Scientist: The target is the protein component of ribonuclease P from an unclassified cyanobacterium: MALPRFVRLKNRRLFKQVLQSGHALVSCPYYRLLAIKRPVSIDSAATAAPVQWGCIVSKKVSKRAPVRNRIKRQLRHVFRPYLVDSVTLNEYQALVCIARQAMADADSPPTADQLAWPLKRAVARLQDKTGPK

The starting design is a 68-residue minibinder: QPSSEERRERMREMKREFAEYLVEEYGYSEEEAQDIVDDMAENAPDMMDDGSEEELFEMFAAMFKALQ

Backbone model:
Amino acid sequence: MALPRFVRLKNRRLFKQVLQSGHALVSCPYYRLLAIKRPVSIDSAATAAPVQWGCIVSKKVSKRAPVRNRIKRQLRHVFRPYLVDSVTLNEYQALVCIARQAMADADSPPTADQLAWPLKRAVARLQDKTGPK
Amino acid sequence: QPSSEERRERMREMKREFAEYLVEEYGYSEEEAQDIVDDMAENAPDMMDDGSEEELFEMFAAMFKALQ
Repeated sequence: MALPRFVRLKNRRLFKQVLQSGHALVSCPYYRLLAIKRPVSIDSAATAAPVQWGCIVSKKVSKRAPVRNRIKRQLRHVFRPYLVDSVTLNEYQALVCIARQAMADADSPPTADQLAWPLKRAVARLQDKTGPK
Repeated sequence: QPSSEERRERMREMKREFAEYLVEEYGYSEEEAQDIVDDMAENAPDMMDDGSEEELFEMFAAMFKALQ
């Protein structure tokens, strides 16, 4: 379930930009997804640097490193189809996923579907932006 | 060109500087400030660009705000 290296957000300046200037594409009990759009370019023959994705799992979510690492794997698994197997998020230059405390709830651990549903809804809204509305 | 050791030293110095900032500006204990900074460093991008010390500090500040 590891993400390929080409979608991993590694640039500190871009990471900072997402945190400072990104908008919340998803906000749900399990995570918040911040996103920045690519610079506008009409002549994008040099298009399509891959969208870059990173995540933050703070000690506020869990003080136990194995739990934080499991949460990172869960989030990578959920996002992989949208980053690697699809172009649905390619209007964005970078995304940062911030885990929230519900991710570490031992009594009600989230299912993959519960994690994926808010993202699926957000993507559907992007695909409808040019629709009748 | 900074070596790998120089980059690690710059990171250690920045962590110390940001921890001092948290103590002075937000009133954390030294132990709490160190825990916060260590948490942020663990979640920071693991590949380096050639960002300045100011950009590294600003990245930590952005992370701190985002995690509040």

How does it sit?

Colleague: Structures and binding effects here are all computed, with no experimental test behind them. The binder meets a strongly basic surface. From its second helix, D39 and N43 hydrogen-bond to the target's V57–K59 stretch, and E42 pairs with target R68. The following loop lies against target K10, R12 and F15. From its third helix, M59, M63 and L67 cover target F15, L19 and I56.

Scientist: Taking the start as the parent, what is the net effect of D35Q+M59Q+M63D?

Colleague: A large predicted loss, with no reliable pose. Both methionines rest on target F15, and M63 also on L19. Putting an amide and a charge against that hydrophobic patch is the likely problem.

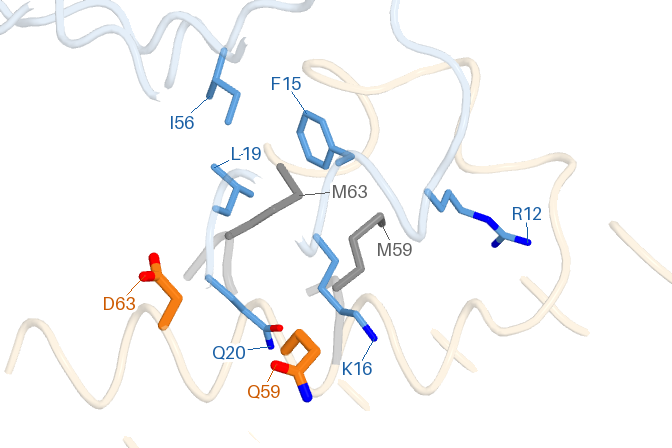
M63D+M59Q overlaid on the parent's pose near target F15 and L19, with old side chains gray, new ones orange and target residues blue. Dashes in these pictures mark polar contacts in a single prediction; a bond that most other predictions lack is treated as absent in the text.

Scientist: Does E42D+D49N+E58D improve affinity?

Colleague: No, predicted affinity is about unchanged, and the parent stays. Shortening two acids and neutralizing a third removes salt bridges to target R68, R12 and K16. Those pairs may be worth little because they compete with water.

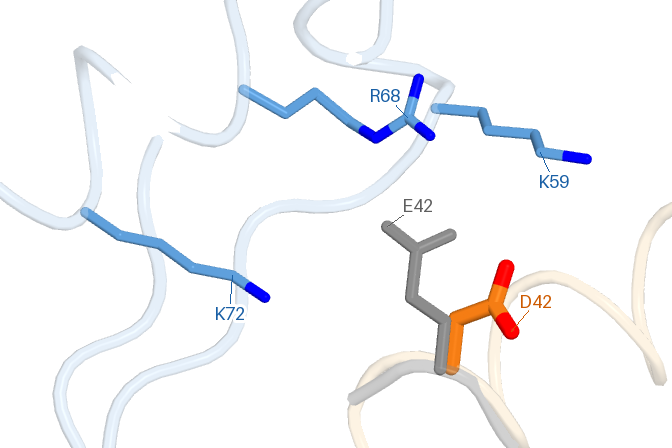
E42D beside target K59, R68 and K72.

Scientist: Is M47H+M48Q+G51A, all in the loop, worse at binding?

Colleague: No, it's predicted to be better, and becomes the parent. H47 keeps the contact with target K10, while Q48 and A51 make no lasting contact. Binder P45 gains a backbone hydrogen bond to target R12, so the loop may settle more favorably, though no single mutation can take the credit.

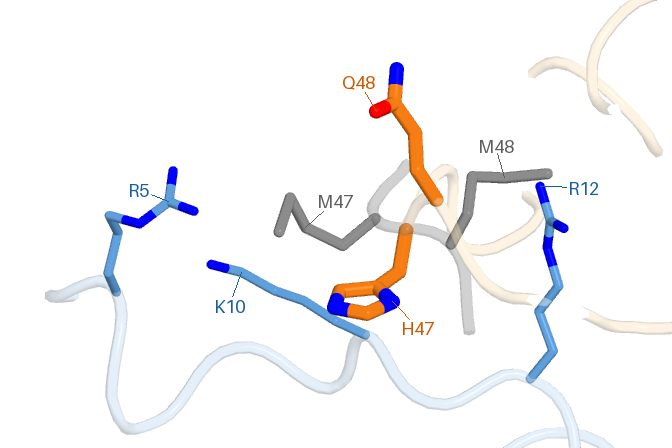
M47H+M48Q near target K10 and R12.

Scientist: How would you classify M11K+E42D+L67K?

Colleague: Strongly detrimental in the prediction. K11, in the binder's first helix, brings positive charge near target R12. K67 loses leucine's packing on target I56 and its backbone hydrogen bond to K60. E42D was tolerated earlier, so I suspect the lysines.

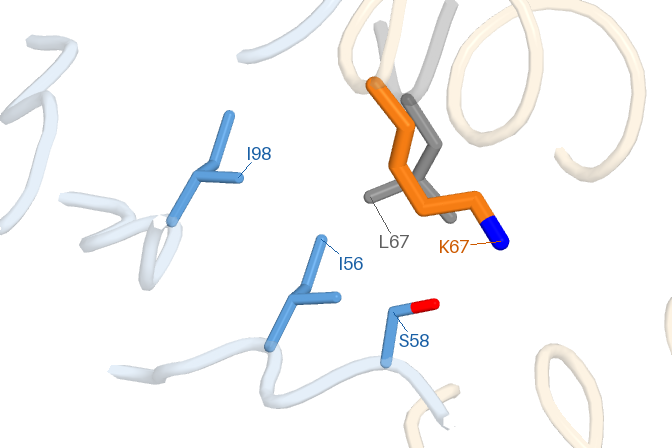
L67K beside target I56, S58 and I98.

Scientist: Would M11R+D35N+A62K bind less well?

Colleague: Yes, far less well, by the prediction. R11 again puts like charge near target R12. In the third helix, K62 keeps alanine's contact with target Q20 but also meets K16. With an acid removed too, repulsion is a plausible cause.

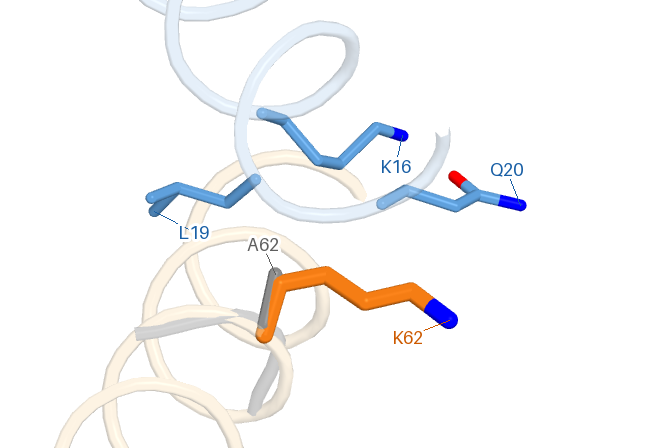
A62K beside target K16, L19 and Q20.

Scientist: What does E42W+E55Q+M59S do to binding overall?

Colleague: It gives a large predicted loss and no dependable pose. The parent's E42 and E55 pair with target R68 and R13, and its M59 covers R12, F15 and K16. Tryptophan and glutamine lack the charge, and serine is probably too small and polar to replace methionine.

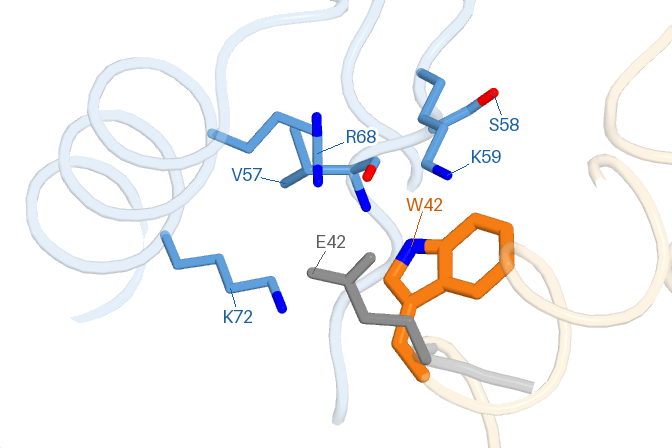
E42W overlaid on the parent's pose near target K59, R68 and K72.

Scientist: Does E31A+P45A+H47L raise affinity?

Colleague: No, modeled affinity holds about level, so the parent remains. A45 gives up proline's contacts, but L47 takes over, lying against target K10, R12 and F15 with a backbone hydrogen bond to R12. Apparently either loop position can fill this site. Binder position 31 makes no steady contact either way.

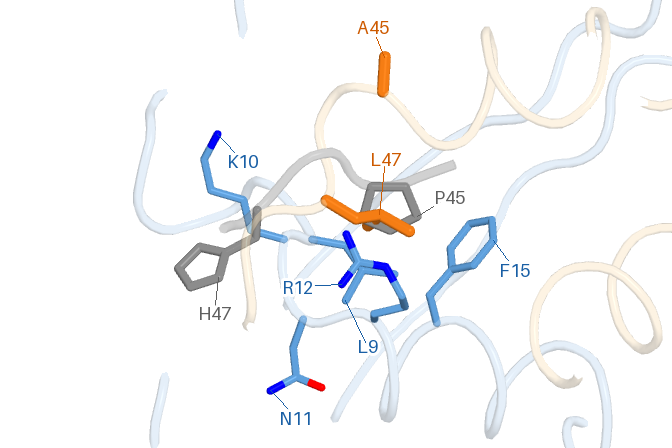
H47L+P45A near target K10, R12 and F15.

Scientist: Is D49R+A51S+M59G a poorer binder?

Colleague: Yes, it's predicted to be worse. Reversing the charge at loop position 49 ends the salt bridge to target R12, which S51 only grazes. Glycine loses methionine's packing on target R12, F15 and K16, and may also loosen the third helix.

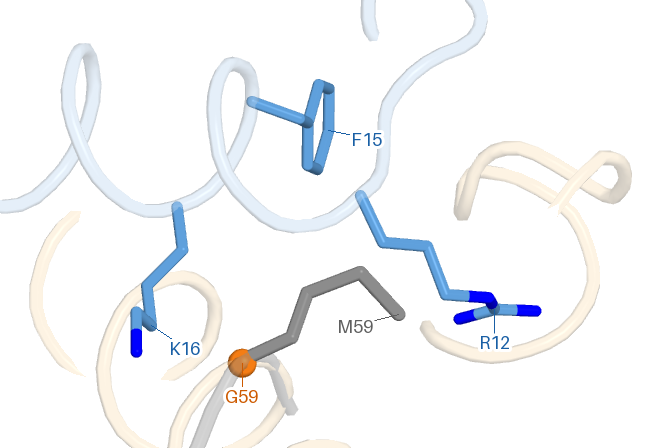
M59G beside target R12, F15 and K16.

Scientist: Is P45I+A62S+M63V enhancing, neutral or detrimental?

Colleague: Very detrimental, as modeled. I45 still occupies the loop's site but lacks the backbone hydrogen bond to target R12. S62 hydrogen-bonds to target Q20, and V63 still reaches F15 and L19. However, binder H47, L56 and M59 each lose a contact, suggesting a poorer overall fit.

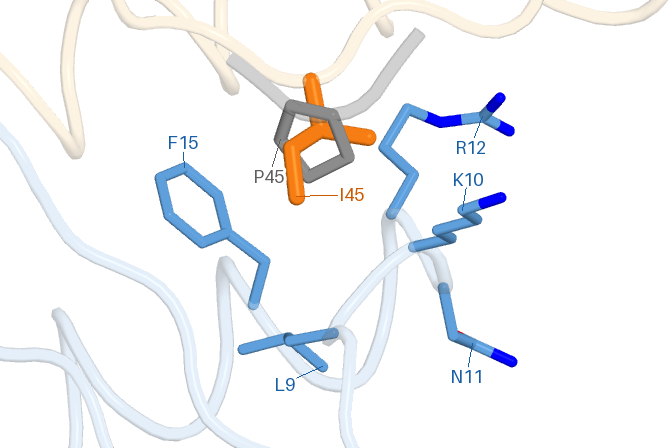
P45I among target L9, K10, R12 and F15.

Scientist: Would M40I+S52T+M59L weaken binding?

Colleague: No, it's expected to bind better, and becomes the parent. I40 in the second helix and T52 in the loop make no steady target contact. L59 holds target R12 and K16 but leaves F15, while binder A62 gains L19 and M63 gains I56. Leucine may seat the helix better, though the other mutations could contribute through the fold.

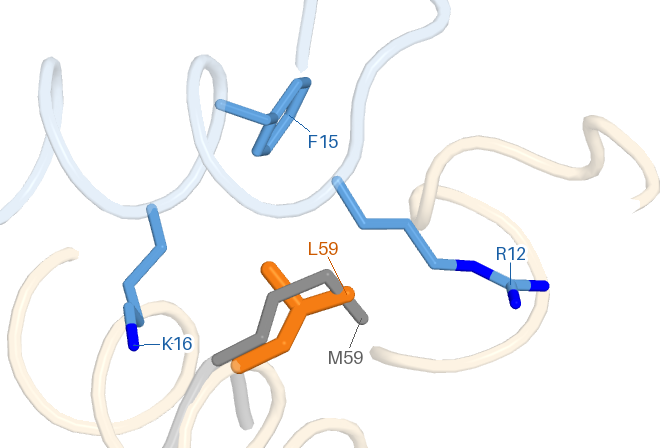
M59L beside target R12, F15 and K16.

Scientist: What is the net effect of A19V+M63I+F64Y?

Colleague: Essentially none is predicted, and the parent stays. I63 keeps target F15 and L19 but misses I56, so another sizable hydrophobic residue seems acceptable here. Binder positions 19 and 64, in the first and third helices, don't engage the target.

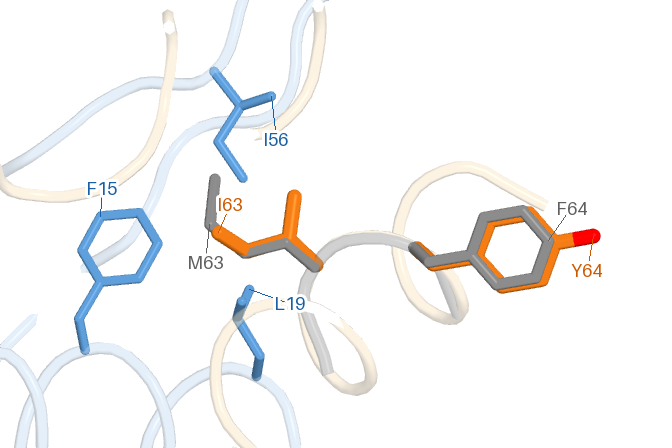
M63I+F64Y near target F15, L19 and I56.

Scientist: Does E42S+M63K+L67I gain affinity?

Colleague: No, predicted affinity falls sharply, and no convincing pose emerges. K63 would put a charge where methionine covers target F15, L19 and I56, my main suspect. Serine also forfeits the pairing with target R68, and isoleucine reshapes the side chain facing I56 and S58.

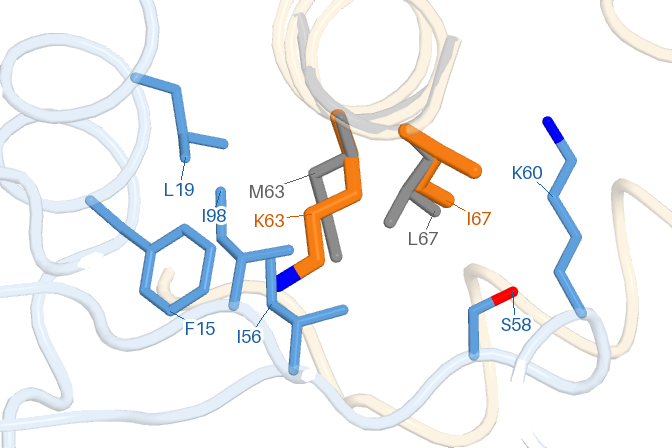
L67I+M63K overlaid on the parent's pose near target F15, L19 and I56.

Scientist: Is D38W+E55Q+A66F worse than the parent?

Colleague: Yes, much worse in the prediction. Near the binder's end, F66 reaches target L19, L34 and I98, far more than alanine does, but binder M63 and L67 both lose I56. The ring may wedge the helix away. Q55 also drops the salt bridge to target R13, while W38, like the aspartate, only brushes K59.

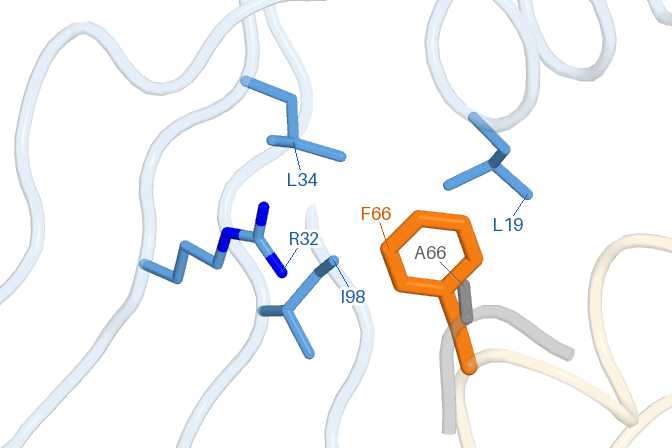
A66F beside target L19, L34 and I98.

Scientist: How does P45D+E58Y+A62G rate?

Colleague: Severely detrimental, by the prediction, with no trustworthy pose. Aspartate would place a charge against target F15, where proline fits. Tyrosine cannot form the salt bridge to target K16, and glycine removes the methyl group facing L19 and Q20. Any of these could contribute.

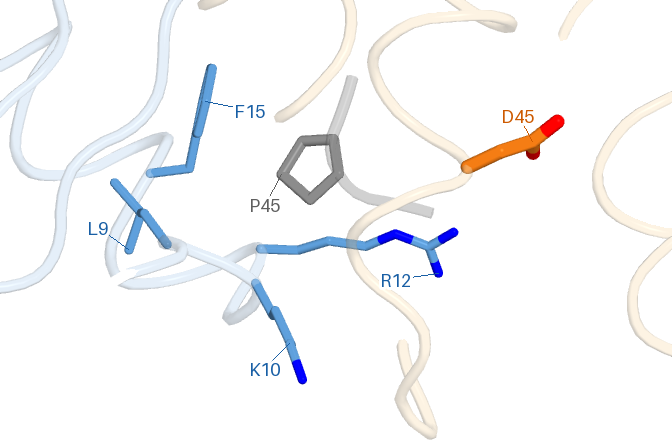
P45D overlaid on the parent's pose near target K10, R12 and F15.

Scientist: Would L56V+E58D+L59G bind less well?

Colleague: Yes, modeled binding is far weaker. All three shorten third-helix side chains, leaving only glancing contact with target R12 and K16. E58D was tolerated before, which points toward the two leucines, whose length lets them lie along those basic residues' hydrocarbon stems.

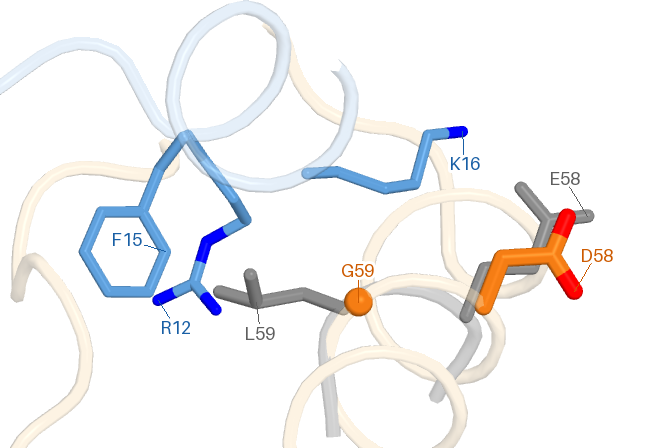
L59G+E58D near target R12, F15 and K16.

Scientist: What is the net result of P45K+A51G+L56K?

Colleague: A predicted loss. Proline and leucine both rest on target R12, and neither lysine keeps a steady contact, perhaps because of repulsion. G51 skims R12 as alanine does. Binder H47 moves from target K10 to L9 and F15, apparently without making up the difference.

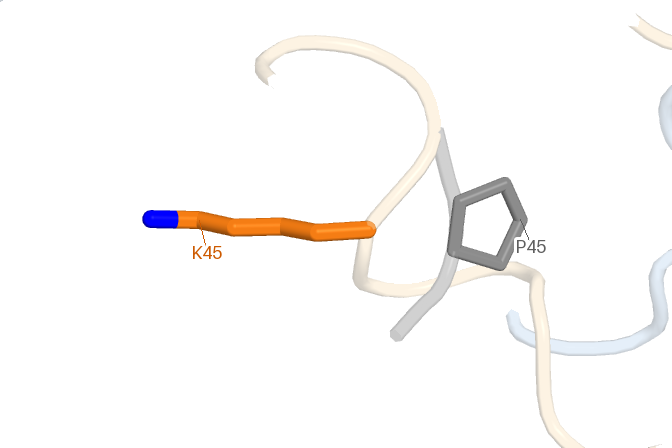
P45K with the old binder laid onto the new pose, where no target residue is near enough to draw.

Scientist: Does D39N+L56M+A66Y improve affinity?

Colleague: No, computed affinity drops steeply. N39 trades the hydrogen bond to target S58 for one to the V57 backbone, and loses a charge beside K59. M56 stays on target R12. Y66 adds contacts with target L19, L34 and I98, but binder L67 loses its hydrogen bond to K60, and D49 its salt bridge. Bulk at 66 may again be disruptive.

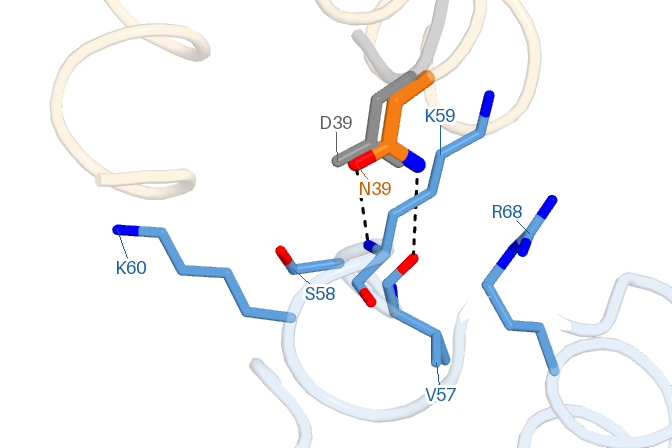
D39N beside target V57, S58 and K59.

Scientist: Is N43V+D46W+L59I worse at binding?

Colleague: Yes, far worse as modeled. Valine still touches target I56 but has no amide to hydrogen-bond to the V57 backbone. In the loop, W46 settles on target R12, possibly displacing binder P45, which loses K10 and R12. I59 keeps leucine's contacts and adds target F15.

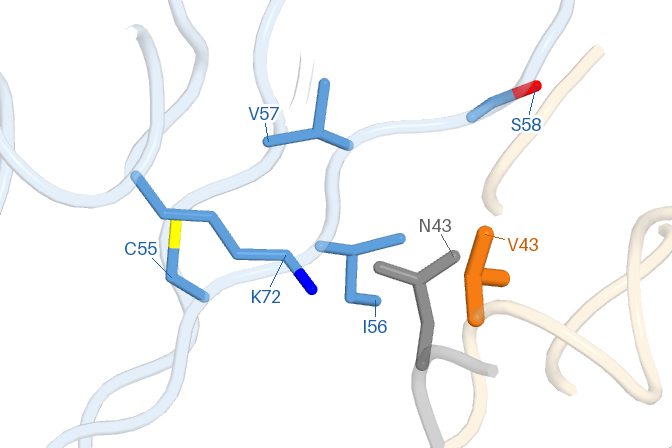
N43V beside target I56 and V57.

Scientist: How would you classify D35Q+E55Q+L59Q?

Colleague: Strongly detrimental in the prediction. Q35 loses a faint contact with target K59, and Q55 the salt bridge to R13. Q59 keeps target R12 but loses K16, and binder P45's hydrogen bond disappears. Less negative charge and less hydrophobic packing probably both matter.

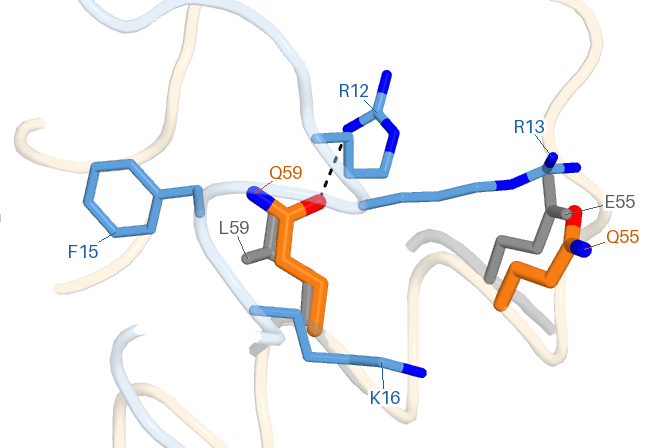
L59Q+E55Q near target R12, R13 and K16.

Scientist: Which design comes out best?

Colleague: The one combining M47H+M48Q+G51A with M40I+S52T+M59L, which has a confidently modeled interface and is predicted to bind better than the start: QPSSEERRERMREMKREFAEYLVEEYGYSEEEAQDIVDDIAENAPDHQDDATEEELFELFAAMFKALQ

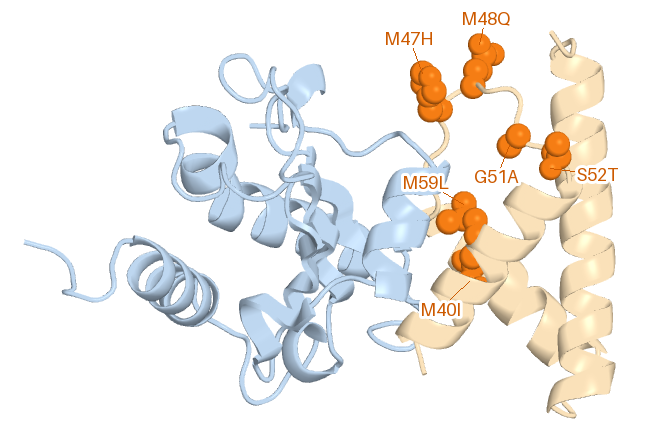
The final complex, with the target pale blue, the binder pale orange and side chains that differ from the start as orange spheres.

Scientist: So what does this target want from a binder?

Colleague: The mutations all came in groups, so individual preferences are inferences. The predictions favor a hydrophobic face on the third helix: leucines at binder positions 56 and 59 along target R12 and K16, methionine or isoleucine at 63 on F15 and L19, and leucine at 67 on I56, with small alanines at 62 and 66. The loop needs a nonpolar residue against target K10, R12 and F15, either P45 or L47. In the second helix, the predictions favor keeping D39 and N43 to hydrogen-bond to the target's V57–K59 stretch.

Acids suit the rim. The salt bridges from binder E42, D49 and E58 look dispensable, whereas every variant lacking E55 fares badly, though always alongside other suspects. The predictions argue against added lysine or arginine facing this basic surface, charge at 45 or 63, polar residues or glycine at 59, and aromatic rings at 66, even when they add contacts.